# Mutating a nanobody against the helical face of HPr

An aspartate projects from a helix of the phosphocarrier protein HPr, beside a nonpolar patch of methionine, valine and isoleucine. This mixed surface, on HPr from a Planctomycetota bacterium, is the site addressed here by a 121-residue nanobody. All structures and binding outcomes that follow are computed, and none is measured.

Target sequence: MELRRTVHVVNEQGLHARPCHAVVAMALEYLAELSVCHGEYQVNGKSILSLMTLNAPQGTELLLVASGADAAQLLDVLEDLFRAGFAIGES

Starting nanobody: QVQLVESGGGLVQPGGSLRLSCAASGIDFSSSYPGWYRQAPGKQRELVARSLISGSTSYADSVKGRFTISRDNDKSTVYLQMNSLKPEDTAVYYCNIQALLESDYSILSSWGQGTQVTVSS

Predicted complex (target, then binder):
Amino acid sequence: MELRRTVHVVNEQGLHARPCHAVVAMALEYLAELSVCHGEYQVNGKSILSLMTLNAPQGTELLLVASGADAAQLLDVLEDLFRAGFAIGES
Amino acid sequence: QVQLVESGGGLVQPGGSLRLSCAASGIDFSSSYPGWYRQAPGKQRELVARSLISGSTSYADSVKGRFTISRDNDKSTVYLQMNSLKPEDTAVYYCNIQALLESDYSILSSWGQGTQVTVSS
Repeated sequence: MELRRTVHVVNEQGLHARPCHAVVAMALEYLAELSVCHGEYQVNGKSILSLMTLNAPQGTELLLVASGADAAQLLDVLEDLFRAGFAIGES
Repeated sequence: QVQLVESGGGLVQPGGSLRLSCAASGIDFSSSYPGWYRQAPGKQRELVARSLISGSTSYADSVKGRFTISRDNDKSTVYLQMNSLKPEDTAVYYCNIQALLESDYSILSSWGQGTQVTVSS
């Protein structure tokens, strides 16, 4: 079952190395597969290097696509991270 | 050296209620994602509920409307109120905390020892 969730990059520096690490580290705690899409460009959400190729600046809209038993819960936590601008992991 | 101490499990009749508690130490609890998993014999461990930093909560479909996760940041404690319990809720319930470690920017996933919940007539 594939689930989708739209998120926005709200932090000032965009989806740079630290936010990418946080996304991957959180996603690895879940069984679901994760893809992150910017328009037609789709990358593996459990790969830091792949996420960094998005080079998404502040204001970018991304589509999270997850499938697996815990996909909904993965999307809930990732949406929370994006909404907070990754502030919990930036110090 | 995160330490998690779970309590509140037990035997209860169908339709009954239990409240699980998990007290945490060694972590900045207010900036973490505490949650509950469960594992029944012969089954994979499944995520039951997670408390989000925004104040929102996330639940498995099988428990929505019956279970409520809550947190008390002052006591560094996460709770799971389980109402309208069914035999299929029988499992070992584990407290889990996911937190970002500032030292290396990783996510620490720490687990409690588990508390048995048995729902039986």

Residues are numbered sequentially along each chain, without an antibody numbering scheme. In the starting model, the nanobody's CDR2 loop lies against the target's D76, V77 and D80, CDR1 reaches M26, and CDR3 extends along the helix running from R18 to E29. Each variant is made from, and compared with, the best design so far, called the reference. Mutated positions always belong to the binder.

## S54N

S54, in CDR2, hydrogen-bonds to the target's D80 through both its backbone and its hydroxyl. Asparagine here is predicted to be very harmful, and the reference stands. The variant cannot be placed on HPr with confidence. Asparagine can also donate hydrogen bonds, but its longer side chain probably fits poorly where the backbone comes so close to the carboxylate.

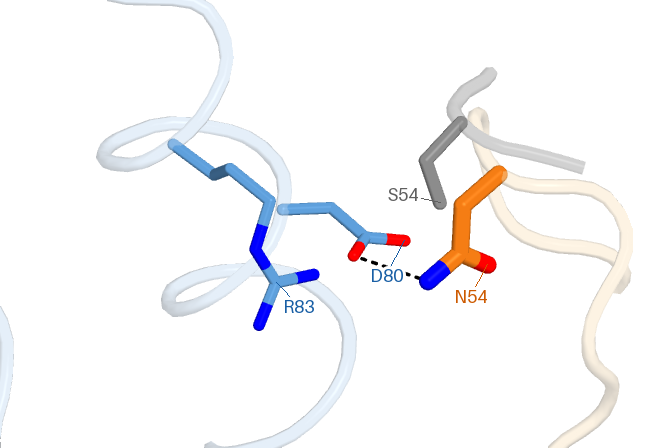
S54N beside target D80 and R83, with the old side chain gray, the new one orange and target residues blue. In every panel, a dashed line is a polar contact in that particular model; the text goes by what most predictions agree on, which may be fewer bonds.

## Y105D

Y105, in CDR3, rests against the target's R18 and H21, hydrogen-bonding to the first and, through its backbone, to the second. The aspartate variant is inferior by the score and is dropped. No reliable complex emerges. A negative charge might seem suited to arginine, but it apparently cannot replace the reach and flat surface of the ring.

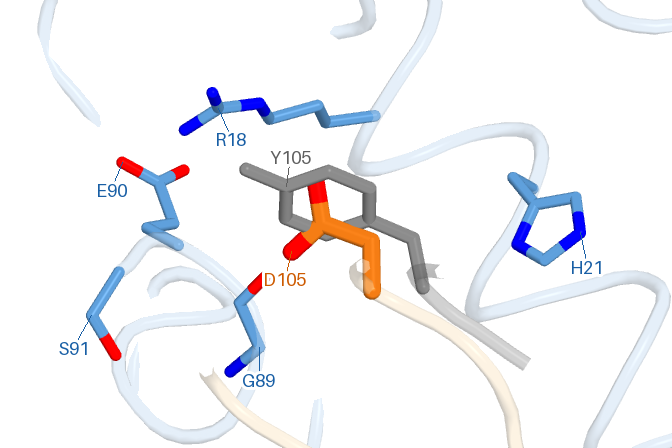
Y105D overlaid on the earlier design's pose, near target R18, H21, G89, E90 and S91.

## S56N + Y59T + Q98L

In CDR2, S56 has no lasting contact with HPr and Y59 only grazes its Q73. In CDR3, Q98 lies against the target's E29 and Y30 and hydrogen-bonds to Y30. By the score this variant is far superior, and it becomes the reference with all three mutations.

N56 now brushes the target's R83, T59 still grazes Q73, and L98 keeps the contact with E29 while giving up Y30. Leucine may suit the methylene groups of the glutamate, but these modest changes do not explain so large a gain, and no single mutation can be credited.

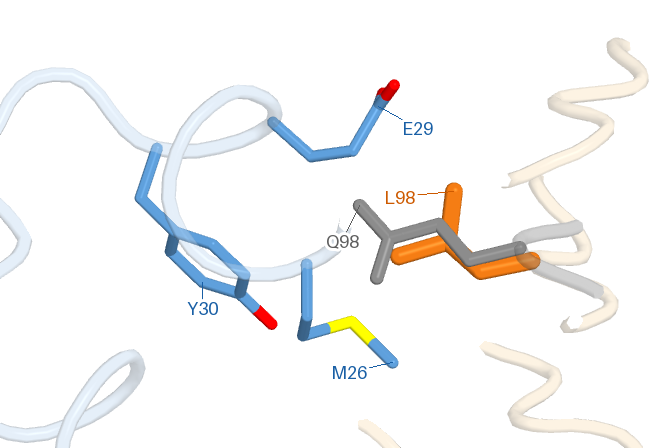
Q98L with target M26, E29 and Y30.

## R50L

R50, at the start of CDR2, donates a hydrogen bond to the target's Y30. Its replacement by leucine is predicted to be very harmful, so arginine stays. L50 still meets the target, lying against Y30 and Q73, but cannot form the bond. This edge of the site seems to need a long polar side chain more than added nonpolar contact.

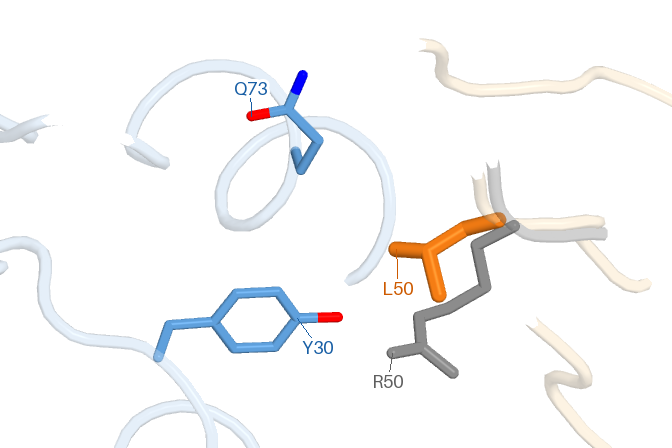
R50L with target Y30 and Q73.

## S58A + D104G

S58, in CDR2, sits against the target's D76 and hydrogen-bonds to it, while D104, in CDR3, bonds through its backbone to the target's H21. The pair is far inferior by the score and is discarded. Its binding mode is uncertain. Alanine removes the hydroxyl that serves D76, and glycine may loosen CDR3, so either could be responsible.

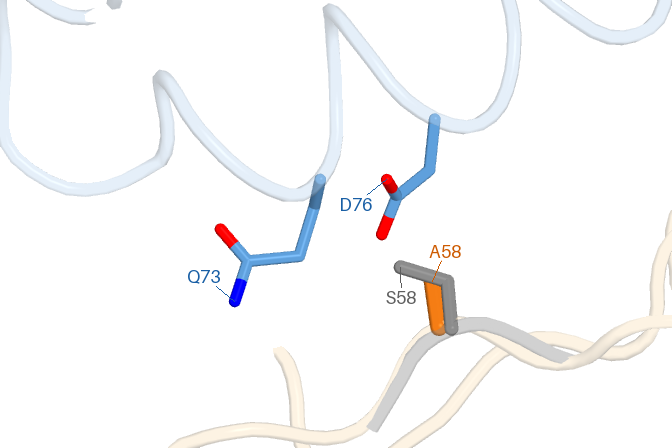
S58A with target Q73 and D76.

## R50H + L52K + Y105G

R50 supplies the bond to the target's Y30, and L52 covers its D76, V77 and D80. Y105, in the current reference, lies on R18, A22 and I88 of HPr. Changing all three is predicted to be very harmful, and the reference is unchanged. The model finds no dependable placement. Histidine may be too short for Y30, lysine brings a charge against V77, and glycine removes the ring, but their effects cannot be separated.

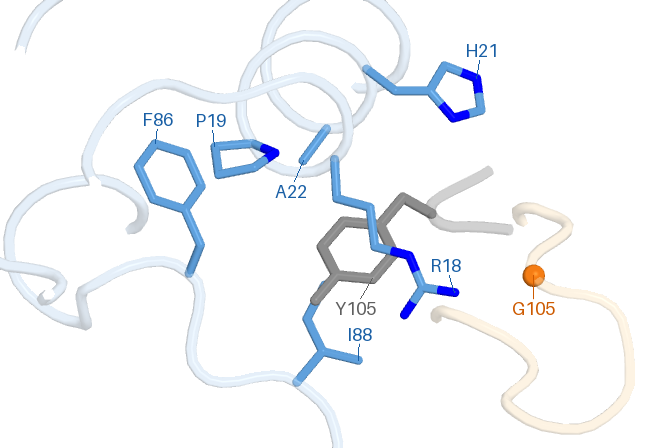
Y105G overlaid on the earlier design's pose, near target R18, P19, H21, A22, F86 and I88.

## L52F + A99K

L52 lies across the target's D76, V77 and D80, whereas A99, in CDR3, has no consistent contact. The prediction is that this pair is helpful, and both mutations enter the reference.

F52 covers the same residues as leucine, and K99 stays clear of HPr. Nearby, binder N56 gains a hydrogen bond to D80, as the backbones of I53 and S54 lose theirs. Binder E102 also leaves the target's I88. The broader ring may fit the helix better and resettle CDR2, although lysine could contribute indirectly, for instance by complementing the target's overall negative charge.

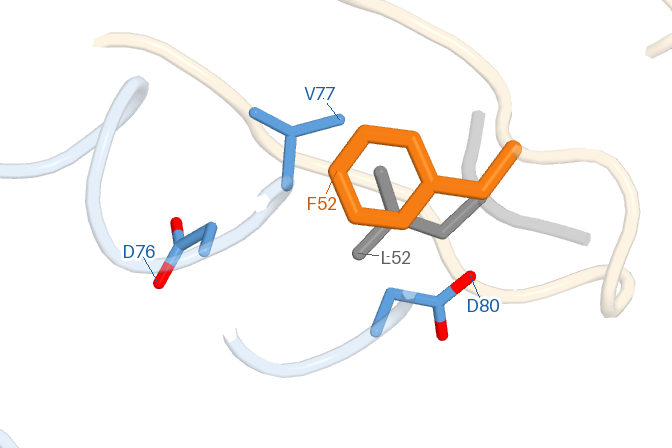
L52F with target D76, V77 and D80.

## S54N + D104T + S106V

S54 retains its side-chain bond to the target's D80. In CDR3, the backbone of D104 bonds to the target's H21, which S106 touches lightly. The score rates the variant far inferior, and it is set aside. It has no well-defined position on HPr. S54N was already very harmful alone in the earlier prediction and may suffice here, so little follows about the other two mutations.

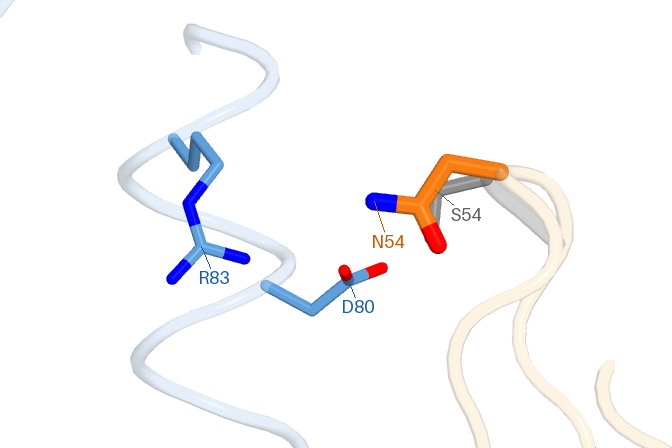
S54N overlaid on the earlier design's pose, near target D80 and R83.

## Y33E + L98Y + E102D

Y33, in CDR1, rests on the target's M26 and V77. L98 meets its E29, and E102 lies against its E90, hydrogen-bonding to that residue's backbone. Together the mutations are predicted to be very harmful, and none is kept. No trustworthy arrangement results. Glutamate on a nonpolar patch flanked by acids is a plausible cause, though a bulkier residue at 98 or a shorter one at 102 may add to the cost.

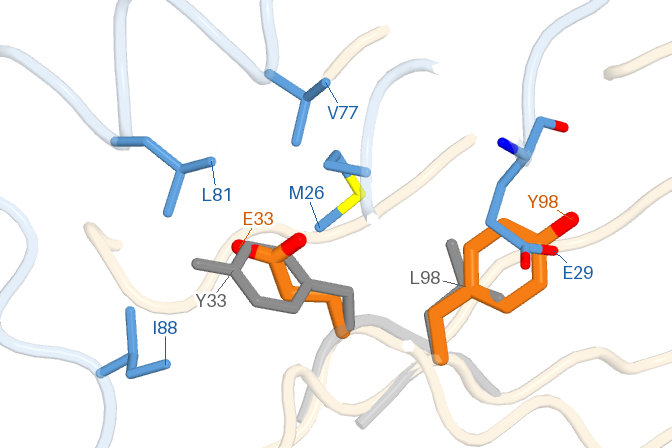
Y33E and L98Y overlaid on the earlier design's pose, near target M26, E29, V77, L81 and I88.

## L100A + I107A

These CDR3 residues cover much of the site's nonpolar surface: L100 contacts the target's A22 and I88, and I107 its A25, M26 and E29. The double alanine variant proves far inferior by the score, leaving the reference in place. The complex is no longer modelled with confidence. The target's small alanines offer little bulk, so the binder probably has to supply it from one or both positions.

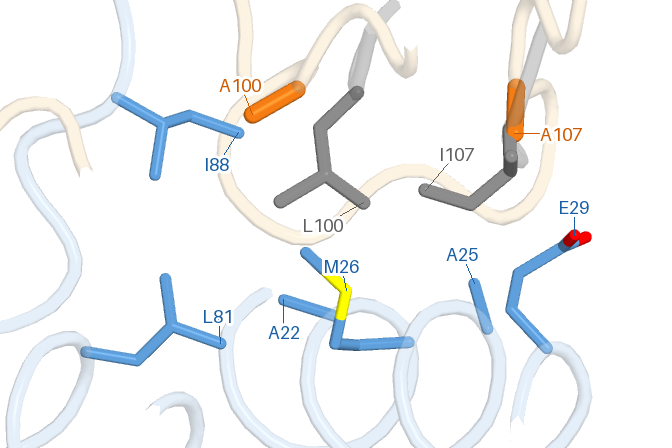
L100A and I107A overlaid on the earlier design's pose, near target A22, A25, M26, E29, L81 and I88.

## Y33I + N56S

Y33 covers the target's M26 and V77, and N56 hydrogen-bonds to its D80. This combination, which restores the original serine at 56, is predicted to be very harmful and is not adopted. Where the variant would sit is unclear. Isoleucine is nonpolar but lacks the span of tyrosine, and serine may fall short of D80. Either loss could matter.

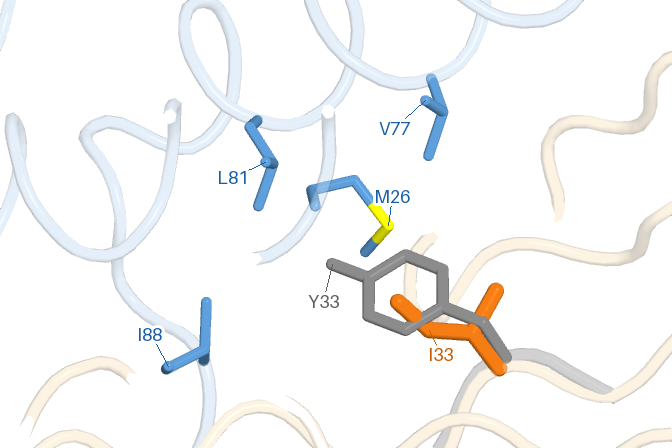
Y33I overlaid on the earlier design's pose, near target M26, V77, L81 and I88.

## I53T

I53, in CDR2, leans on I88 in the target's C-terminal loop. Threonine makes the design far inferior by the score, and isoleucine is retained. The variant yields no convincing complex. Both side chains are beta-branched, which suggests that the cost lies in putting a smaller, more polar group against a hydrocarbon partner.

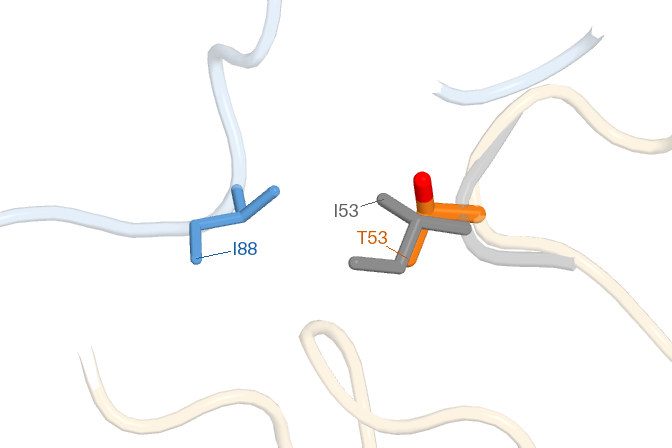
I53T overlaid on the earlier design's pose, near target I88.

## S58A + D104Y + Y105K

S58 bonds to the target's D76 and the D104 backbone to its H21, while Y105 spreads over its R18, H21, A22 and I88. The set is predicted to be very harmful, so the reference holds. Again the placement is unreliable. Lysine would bring a like charge toward R18, and the bond to D76 is removed. Both variants carrying S58A fare badly, but neither isolates it.

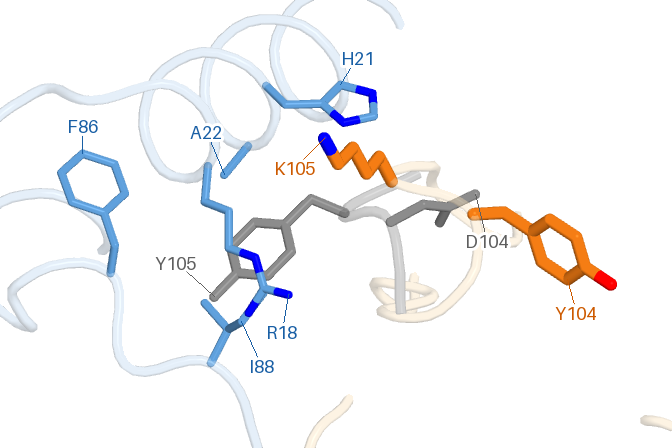
D104Y and Y105K overlaid on the earlier design's pose, near target R18, H21, A22, F86 and I88.

## S106G

S106 lies between Y105 and I107 in CDR3 and makes only glancing contact with the target's H21. With glycine the design is superior by the score and becomes the reference.

G106 itself just skims the target's A25, and the larger changes occur around it. Binder L100 gains contact with the target's L81, and binder E102 forms a salt bridge with R18. Meanwhile D104 loses its backbone bond to H21, and Y105 withdraws from A22 and I88. Glycine permits backbone angles that are unfavorable for serine, which probably lets the loop settle into a better fit.

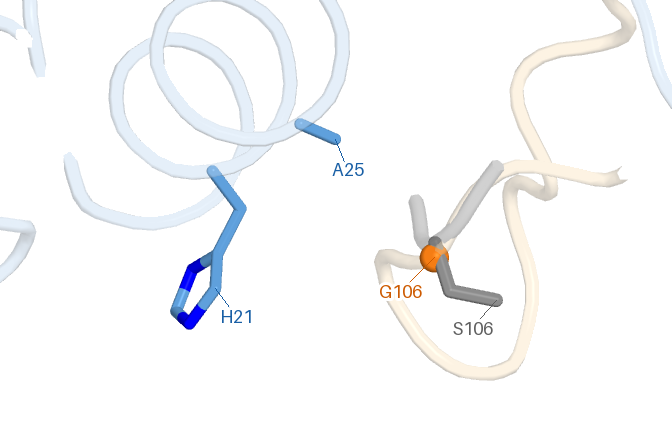
S106G with target H21 and A25.

## Y33V + L100P + Y105R

Y33 lies on the target's M26 and V77, L100 now spans its A22, M26, L81 and I88, and Y105 adjoins its R18 and H21. Replacing all three is predicted to be very harmful, and the variant is abandoned. No confident structure of the complex is obtained. Valine covers less surface, proline constrains the loop, and arginine would face another arginine, so several causes are possible.

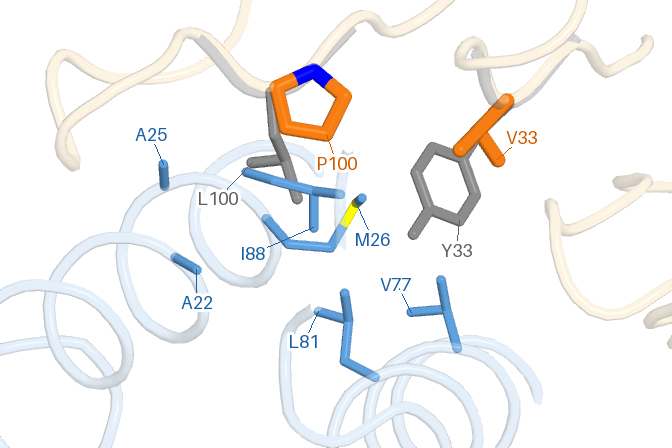
Y33V and L100P overlaid on the earlier design's pose, near target A22, A25, M26, V77, L81 and I88.

## Y33R

Here Y33, the binder's contact with the target's M26 and V77, is changed alone. The result is far inferior by the score, and tyrosine remains. The model cannot settle on a binding mode. Despite the acids nearby, a positive charge appears unsuited to this nonpolar patch. Together with the glutamate, isoleucine and valine variants, this suggests a need for the aromatic ring, although only arginine is tested in isolation.

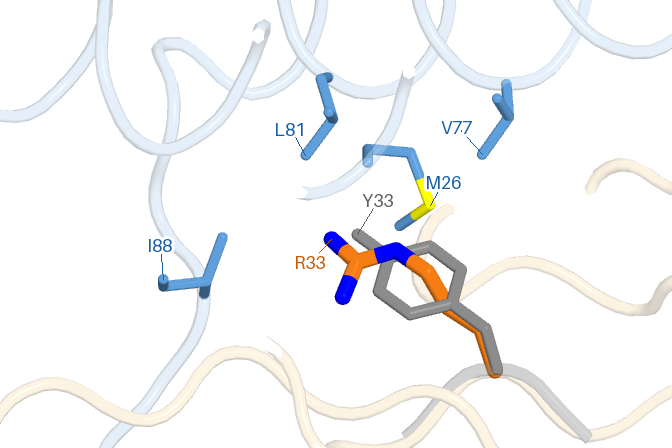
Y33R overlaid on the earlier design's pose, near target M26, V77, L81 and I88.

## The resulting design

The best design carries L52F + S56N + Y59T + Q98L + A99K + S106G. It is far superior to the starting nanobody by the score, and its interface is predicted with confidence.

Final nanobody: QVQLVESGGGLVQPGGSLRLSCAASGIDFSSSYPGWYRQAPGKQRELVARSFISGNTSTADSVKGRFTISRDNDKSTVYLQMNSLKPEDTAVYYCNILKLLESDYGILSSWGQGTQVTVSS

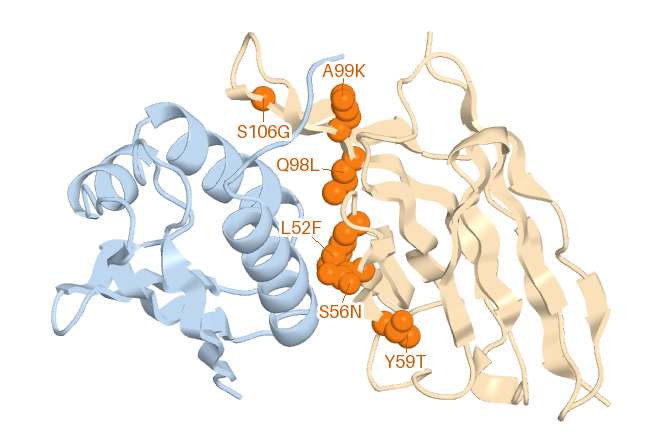
The whole final complex, with HPr pale blue, the nanobody pale orange and side chains that differ from the start as orange spheres.

## What the predictions favor

At the center of the site, the predictions favor large, uncharged side chains: binder Y33 over the target's M26 and V77, I53 against I88, L100 among A22, M26, L81 and I88, and I107 along A25, M26 and E29. F52 over V77 and L98 beside E29 fit this pattern, though each arrives with other mutations.

Around that center, the target's polar groups are best served by hydrogen-bond donors of suitable length: binder S54 and N56 for D80, S58 for D76, and R50 for Y30. At the CDR3 end, the models favor a ring at 105 against R18 and H21, and a glycine at 106, with which E102 pairs with R18.

The changes to avoid, on the evidence of single mutations, are a positive charge at 33, leucine at 50, a smaller polar residue at 53, asparagine at 54 and aspartate at 105. The combined variants also caution against trimming the nonpolar residues of CDR3. A charge that merely complements a nearby target residue is not predicted to make up for lost packing.